# A Minibinder for a MutT/Nudix Family Protein

The target is a MutT/nudix family protein; the sequence used may be one domain of it.

Target sequence: MGYVEDLRTLVGNQPFLLVRPSVAILNEKGQILLVKYQDQTWGIPGGLMELGETVEECIRREVKEEINIEIGSVQLFGVYSGEKLYTKLKNGHEYYNIIIGYLCTEYNGQLKPDGNEVIEAEFFDLNKIPEKTDPYIKQKLEQLGPKLQFILRASQ

Starting minibinder sequence: MASAFLRALREGFRNGRFTFPARLFLALIALNNVADGEEDFSDEELEELIEAMEEALEEERRRRQQ

The predicted pose of the binder on its target:
């Protein structure tokens, strides 16, 4: 399967848009599930949308493929786009991500990274995420995490 | 979109759909989205978000005291 690869072949090195449905999976303690990729960076589960699937179908497929988890209902929390989502890969390919973020708290199955694309999966406190996390994800979680963790502690 | 989101946020906690951490996550990320220019809530919608947060906090405080 190679929609993105096929598109890159047609357009060469010109930048284009990529749609990345993504899911923040929270456990009952309010920790977020992160996945570690082969390049040793952490991110949230999700991936590139394929032709013909809905955003939610993409999320379910990617989560199952990456970490062997079935998820329940999801709640849209934001759509992120623009200049801050520009990426240039080492091979010179450029793209702008459109991230469609969903929250999920219902999941079943044993976390089992696929060993190919994803090598680890772990829950983290939102204020203690790994240093080597995707820069955009890290920025968003650093805005949110300290406030959430403070309120959780104060409410307990 | 904001009205449907805010309704889901408020109803989800009462029906057990969202835990307290999840409601907090949704409320806080919505506020950050407004501050970052990713969302453009009206003054009324911002007030609804604040009320949803206050309600969630009050309900959790009562739950802890039971």
């Amino acid at each position: 399967m190679g929609y993105v690869e096929d598109l890159r072949t047609l357009v060469g090195n010109q930048p284009f848009l990529l749609v990345r449905p993504s899911v923040a999976i929270l456990n009952e303690k309010g920790q977020i599930l992160l996945v570690k990729y082969q390049d040793q960076t952490w991110g949230i589960p999700g991936g590139l949308m394929e032709l013909g699937e809905t955003v939610e179908e993409c999320i379910r497929r990617e989560v199952k493929e990456e970490i062997n988890i079935e998820i329940g209902s999801v709640q849209l929390f934001g759509v992120y786009s623009g200049e801050k989502l520009y990426t240039k890969l080492k091979n010179g390919h450029e793209y702008y991500n459109i991230i469609i973020g969903y929250l999920c708290t219902e999941y079943n199955g044993q976390l089992k990274p696929d060993g190919n694309e994803v090598i680890e999966a772990e829950f983290f406190d939102l204020n203690k995420i790994p240093e080597k996390t995707d820069p955009y994800i890290k920025q968003k979680l650093e805005q949110l995490g300290p406030k959430l963790q403070f309120i959780l502690r104060a409410s307990q | 979109m904001a009205s449907a989101f805010l309704r889901a946020l408020r109803e989800g906690f009462r029906n057990g759909r969202f835990t307290f951490p999840a409601r907090l996550f949704l409320a806080l990320i919505a506020l950050n989205n407004v501050a970052d220019g990713e969302e453009d809530f009206s003054d009324e919608e911002l007030e609804e978000l604040i009320e949803a947060m206050e309600e969630a906090l009050e309900e959790e405080r009562r739950r802890r005291q039971q």

All structures and binding effects described here are computed estimates, and none has been tested in the laboratory.

## F20M, D36N, E38I and L57E

F20M and D36N in helix 2, E38I in the loop after it and L57E in helix 3, on the target: probable impairment, and a large one. The working design stayed as it was. Phe20 had rested against the target's Leu152 and Ser155, Asp36 had paired with Lys140 and bonded to Gln143, and Glu38 had paired with Lys84 beside Tyr80. Leu57 only grazed Ile151 and Ser155. The variant's model was too uncertain to show new contacts. D36N and E38I each removed a negative charge facing a target lysine, which may have contributed, but the four replacements cannot be separated.

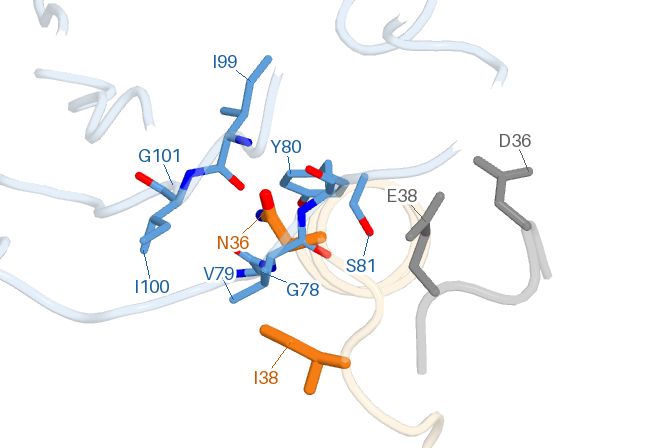
Binder replacements E38I and D36N laid onto the earlier design's pose, old side chains gray and new ones orange, near target residues including Tyr80 and Ile99 in blue. Throughout, dashed lines are the polar contacts of just the one model drawn; the discussion ignores those that don't recur across predictions.

## F18V, A22V, L28E and E60D

Here's what F18V in the loop before helix 2, A22V and L28E in helix 2, and E60D in helix 3 did to this binder: together they were predicted to lower affinity by a wide margin. None was carried forward. Leu28 had sat against the target's Leu144, Lys147 and Leu148, and Phe18 against Gln75. Ala22 and Glu60 were only lightly involved. No reliable placement emerged for the new side chains. L28E put a charge where a nonpolar side chain had met two target leucines, a plausible part of the loss.

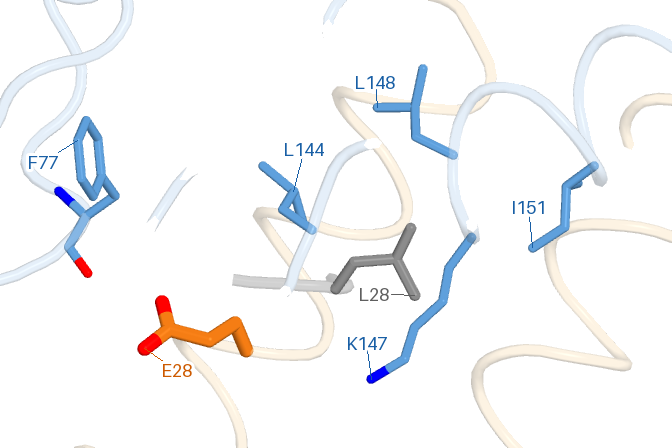
L28E laid onto the earlier design's pose, near the target's Leu144, Lys147, Leu148 and Ile151.

## F18H, L24I, N33H and E38F

With F18H and E38F in the loops flanking helix 2, and L24I and N33H within it, the binder appeared in the models to bind the target less tightly, a plain loss. The working design was kept. His18 made only light contact with the target's Gln75 and Thr105. Ile24 kept Leu148 and Ile151 but lost Leu152. His33 held its hydrogen bond to the backbone of Phe77 but lost the one to Tyr80. Phe38 had no steady partner, whereas Glu38 had paired with Lys84. The missing charge at 38 may explain some of the loss, though four replacements changed at once.

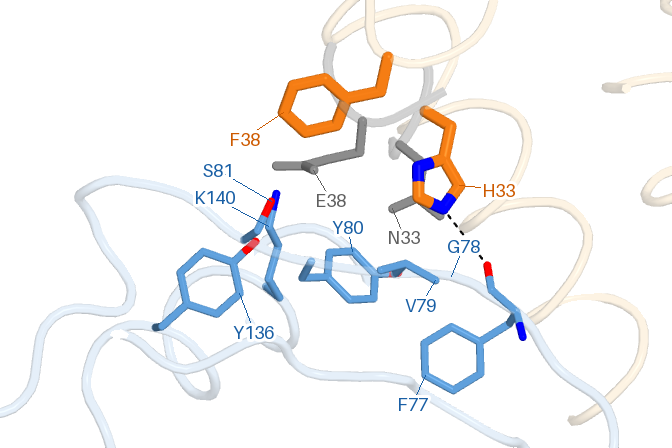
N33H and E38F beside the target's Phe77, Tyr80, Tyr136 and Lys140.

## E38D

A shorter acid in the loop after helix 2, E38D in the binder — predicted to weaken binding to the target, again plainly. Glu38 remained in the working design. Asp38 still lay against the target's Tyr80 and paired with Lys84, and it added a salt bridge to Lys140. Elsewhere, the binder's Asp36 lost its hydrogen bond to Gln143, Phe20 lost Ser155, and Arg64 lost a bond to the backbone of Ala154. Those losses accompanied the lower ranking, but the contacts alone do not explain why they would outweigh the gains.

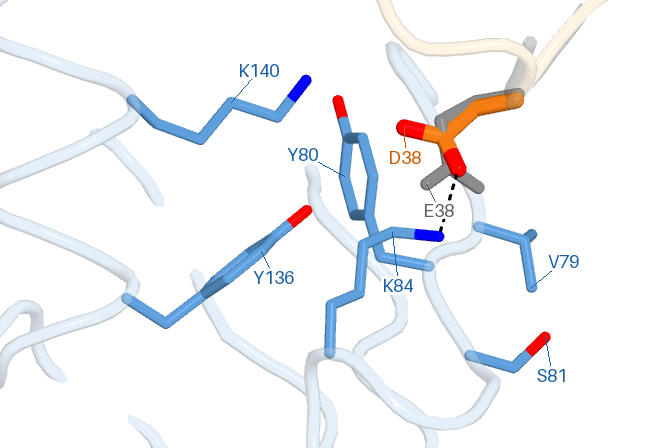
E38D near the target's Tyr80, Lys84, Tyr136 and Lys140.

## F18L, F25V and E38V

F18L and E38V in the loops, with F25V in helix 2, on the target: probable impairment, large in the computed ranking. The working design did not change. Phe25 had filled a nonpolar pocket formed by the target's Ala24, Leu26, Phe77, Leu103 and Leu144. Phe18 had met Gln75, and Glu38 had paired with Lys84. The new interface could not be modelled with confidence. Valine is much smaller than phenylalanine and would probably fill less of that pocket, while E38V also removed a charge; their shares are unknown.

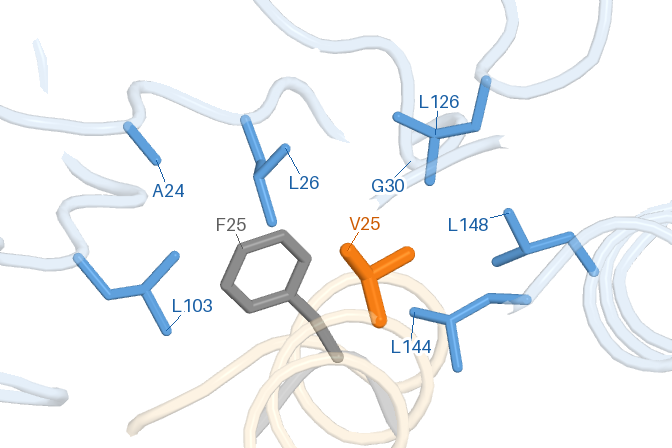
F25V among target residues including Ala24, Leu26, Leu103 and Leu144.

## R17H, F20H, L26M and L57F

Here's what R17H in the loop before helix 2, F20H and L26M in helix 2, and L57F in helix 3 did to this binder: the set was predicted to lower affinity substantially, and it was left behind. Phe20 had rested on the target's Leu152 and Ser155, and Leu26 on Gln75 and Leu103. Arg17 and Leu57 had made only glancing contact. The prediction gave no dependable view of the replacements. F20H swapped a nonpolar ring for a more polar one beside Leu152, which may have hurt, but nothing isolates it.

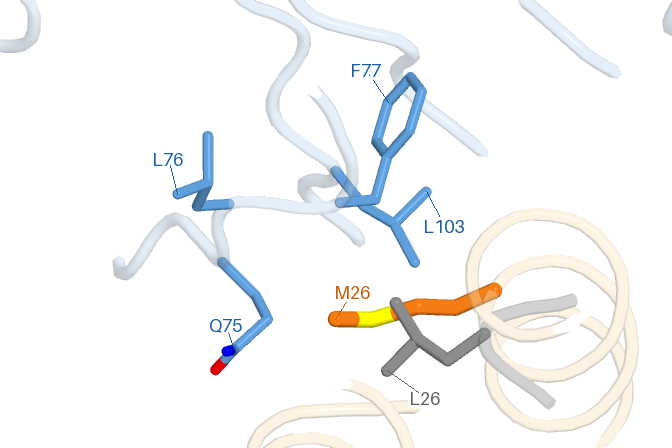
L26M near the target's Gln75, Leu76, Phe77 and Leu103.

## M1E, L28I and E38D

With M1E at the start of the chain, L28I in helix 2 and E38D in the following loop, the binder appeared, by prediction, to bind the target far less tightly. The working design stood. Met1 had only brushed the target's Leu76, while Leu28 had lain along Leu144, Lys147 and Leu148. The new contacts could not be read with confidence. E38D alone had shown a smaller predicted loss, so M1E, L28I or their combination probably added to it. Isoleucine is as nonpolar as leucine, so polarity does not account for any effect at 28.

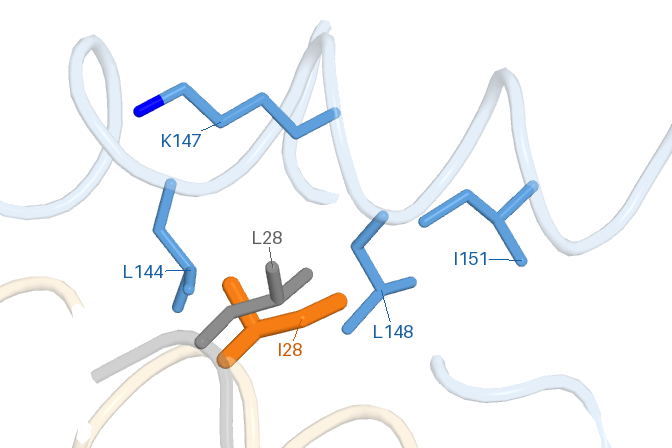
L28I laid onto the earlier design's pose, near the target's Leu144, Lys147, Leu148 and Ile151.

## E38G

Removing the side chain altogether, E38G in the loop after helix 2 of the binder — predicted to weaken binding to the target severely. Glu38 was retained. It had paired with the target's Lys84 and rested against Tyr80. The variant yielded no trustworthy pose, but glycine has no side chain with which to replace either interaction. As the only replacement, it ties the predicted loss directly to position 38.

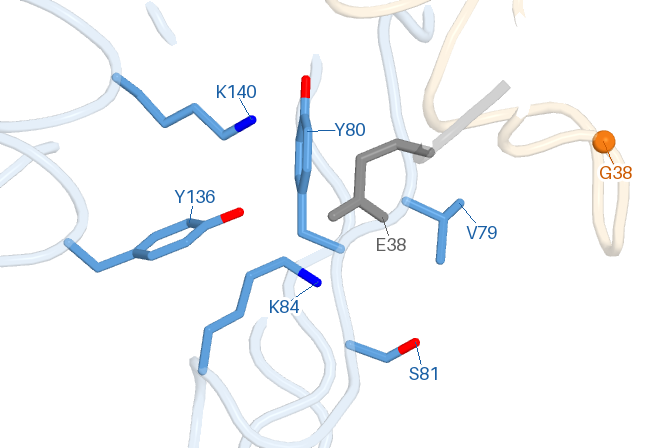
E38G laid onto the earlier design's pose, near the target's Tyr80, Lys84, Tyr136 and Lys140.

## L57I

L57I in helix 3 on the target: probable improvement, a plain one. It became part of the working design. Leu57 had only skimmed the target's Ile151 and Ser155; Ile57 settled firmly against Ile151. Arg64 lost its hydrogen bond to the backbone of Ala154, yet the predicted balance was still favorable. The likeliest reason is the firmer nonpolar contact, and here the gain belongs to a single replacement.

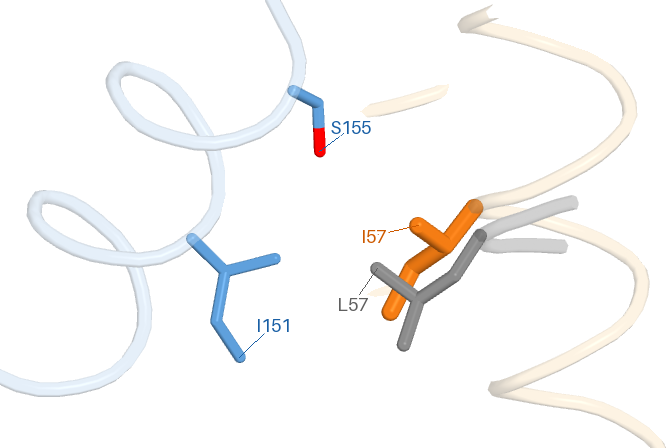
L57I beside the target's Ile151 and Ser155.

## L26Y, L28Y, I29F and N33I

Here's what L26Y, L28Y, I29F and N33I, all in helix 2, did to this binder: they were predicted to lower affinity by a large amount, so the L57I design continued. Leu26 had met the target's Gln75 and Leu103, Leu28 had covered Leu144, Lys147 and Leu148, and Ile29 had touched Phe77. Asn33 had bonded to the backbone of Phe77 and to Tyr80. No firm replacement contacts could be assigned. Isoleucine cannot make the side-chain hydrogen bonds that asparagine made, one likely cost among several possible ones.

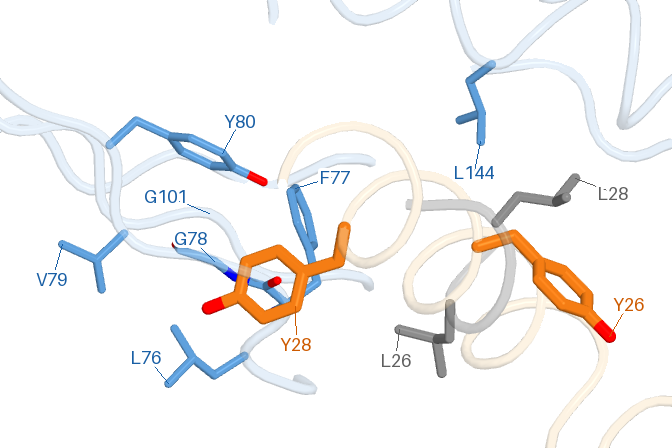
L26Y and L28Y laid onto the earlier design's pose, near target residues including Leu76, Phe77, Tyr80 and Leu144.

## F18W, I29A, D36S and R64K

With F18W in the loop before helix 2, I29A and D36S in that helix, and R64K in helix 3, the binder appeared in the computed comparison to bind the target much less tightly. Nothing was carried forward. Phe18 had contacted the target's Gln75, Ile29 had contacted Phe77, Asp36 had paired with Lys140, and Arg64 had rested on Gln156. The modelled pose was too uncertain to follow these contacts. D36S removed the charge opposite Lys140 and I29A shrank a nonpolar side chain; either could have contributed.

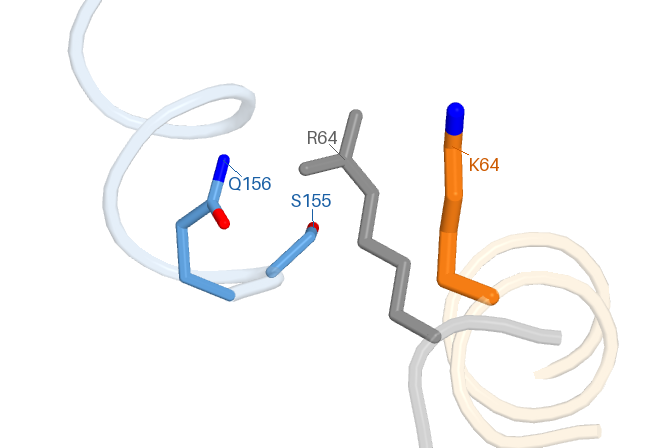
R64K laid onto the earlier design's pose, near the target's Ser155 and Gln156.

## F18L, P21Q and R61E

Three replacements, F18L in the loop before helix 2, P21Q in helix 2 and R61E in helix 3 of the binder — predicted to weaken binding to the target by a large margin. The working design was unchanged. Pro21 had sat against the target's Gly30 and Leu152, Phe18 against Gln75, and Arg61 had bonded to the backbone of Ala154. The new arrangement remained unresolved. R61E reversed a charge and P21Q put a polar side chain near Leu152, but the loss cannot be assigned to either.

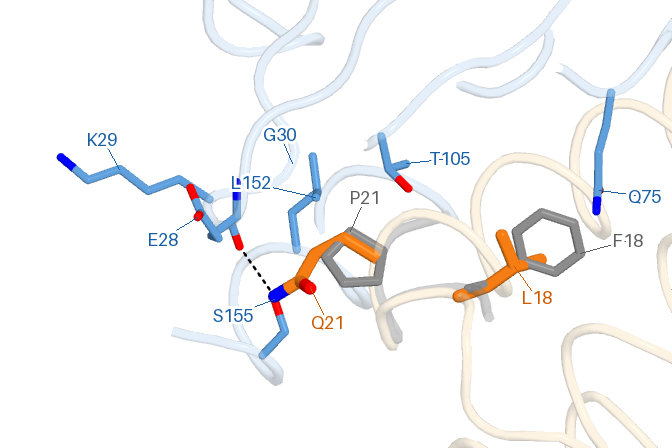
F18L and P21Q near target residues including Gly30, Gln75, Thr105 and Leu152.

## N32I, E38D and M53L

N32I in helix 2, E38D in the next loop and M53L in helix 3, on the target: probable improvement, again plain. All three entered the working design. Asn32 had only skirted the target's Gln143, Leu144 and Lys147; Ile32 sat firmly on Gln143 and Leu144. Asp38 kept Tyr80 and Lys84 and gained Lys140 and a hydrogen bond to Tyr136. Binder Asn33 also gained a bond to Lys140. Residue 53 had no steady target contact before or after. Nonpolar contact from Ile32 may have helped, but E38D had lost ground alone in the original background, so the benefit belongs to the set.

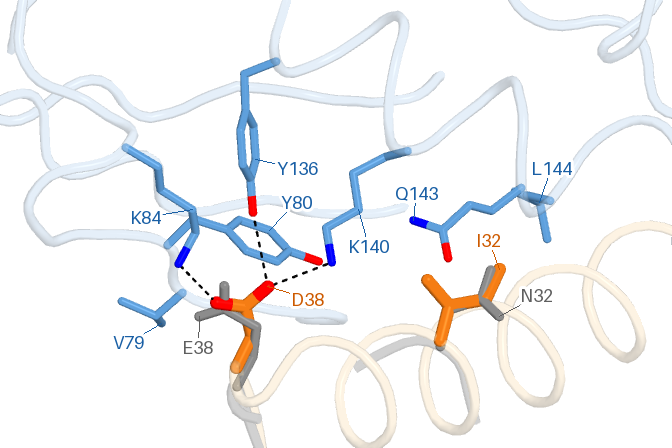
N32I and E38D near the target's Tyr80, Lys84, Tyr136, Lys140 and Leu144.

## I29Q

Here's what I29Q in helix 2 did to this binder: it was predicted to lower affinity sharply. Ile29 stayed. It had rested against the target's Phe77, and no confident arrangement was found for Gln29. A polar side chain probably suits that aromatic neighbor less well than a nonpolar one. With nothing else altered, the predicted loss can be traced to this position.

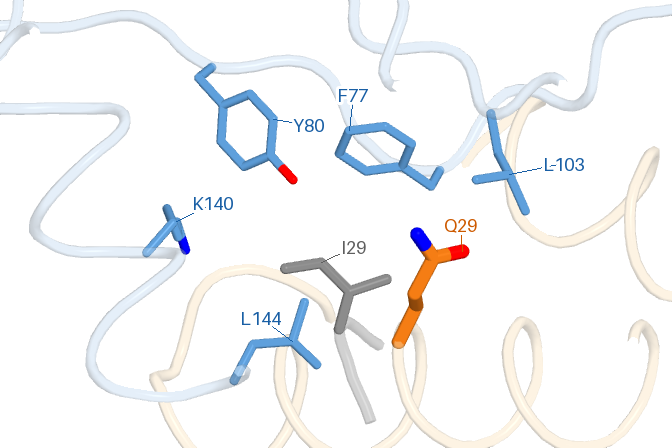
I29Q laid onto the earlier design's pose, near the target's Phe77, Tyr80, Leu103, Lys140 and Leu144.

## A8S, G12A, F18Y and A52I

With A8S and G12A in helix 1, F18Y in the loop before helix 2 and A52I in helix 3, the binder appeared, by prediction, to bind the target more tightly, a plain gain. All four were carried forward. Ser8 formed a hydrogen bond with the target's Gln75, which Ala8 had only grazed. Tyr18 shifted from Gln75 to Leu103 and Thr105, and the binder's Leu28 gained Ile151. Residues 12 and 52 lacked steady target contact before and after. The polar serine may have helped, but the gain is shared among untested parts.

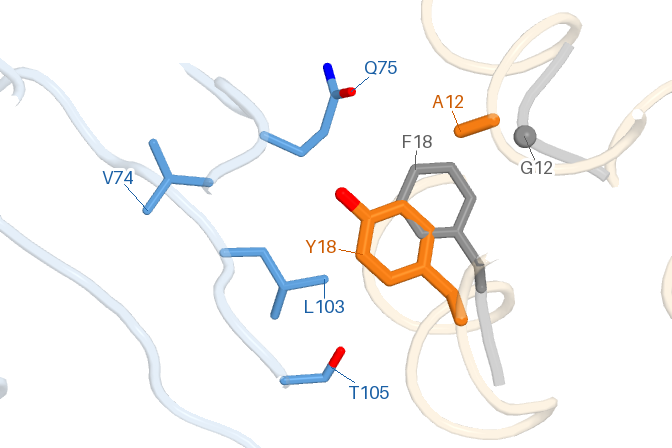
G12A and F18Y near the target's Val74, Gln75, Leu103 and Thr105.

## T19N, I29M and I50E

A mixed set, T19N in the loop before helix 2, I29M in helix 2 and I50E in helix 3 of the binder — predicted to leave binding to the target about as it was. The working design therefore kept Thr19, Ile29 and Ile50. Asn19 gained hydrogen bonds to the backbone and side chain of the target's Glu28, where Thr19 had no steady contact. Met29 preserved the contacts with Phe77 and Lys140, and residue 50 touched nothing steadily in either version. The contacts do not show why the new bonds brought no predicted benefit.

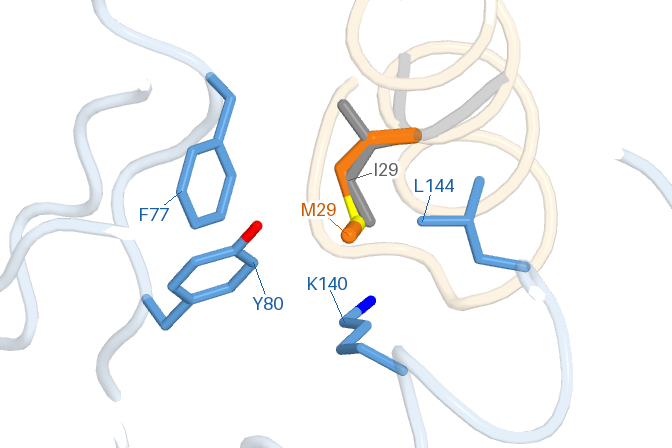
I29M near the target's Phe77, Tyr80, Lys140 and Leu144.

## The Best Design

The best design combined A8S, G12A, F18Y, N32I, E38D, A52I, M53L and L57I. Its predicted binding ranked far ahead of the starting design's.

Final minibinder sequence: MASAFLRSLREAFRNGRYTFPARLFLALIALINVADGDEDFSDEELEELIEILEEAIEEERRRRQQ

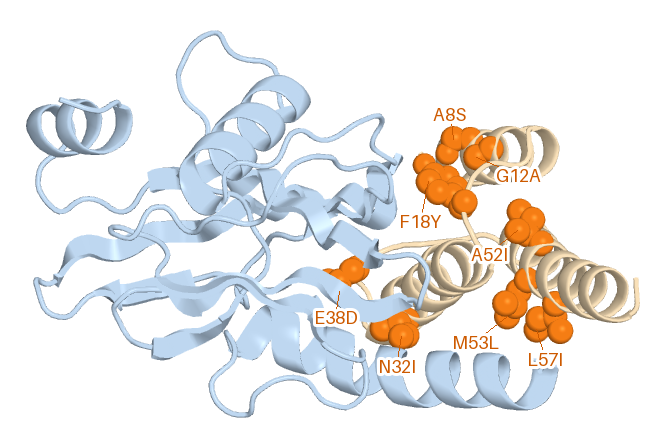
The whole final complex, with the target pale blue, the binder pale orange and the side chains that differ from the start shown as orange spheres.

## What This Target Wants from a Binder

The predictions favor a helix 2 with a broad nonpolar face. Phe20, Pro21, Leu24, Phe25, Leu26, Leu28, Ile29 and Ile32 meet a target surface that includes Phe77, Leu144, Leu148, Ile151 and Leu152. At 29, glutamine alone brought a large predicted loss, while methionine was tolerated within a neutral set. At 57, isoleucine alone was favored over leucine. Charge at 28 and smaller side chains at 25 look risky, though those replacements were never isolated.

The rim favors polar and charged partners. Asn33 reaches the Phe77 backbone, Tyr80 and Lys140, and Asp36 faces Lys140. Position 38 calls for an acid near Lys84: glycine alone was strongly disfavored, and the nonpolar replacements appeared only in losing sets. Glutamate versus aspartate depended on context, since aspartate lost alone but belonged to a later winning set. Ser8 beside Gln75 and Arg64 near the target's end complete the contacts.

Position 18 is less settled. Tyrosine belonged to a winning set, while valine, histidine, leucine and tryptophan appeared only in losing ones, always with other replacements. The safest course the predictions support is to keep the nonpolar face, Asn33 and both acids, and to test changes at 18 singly.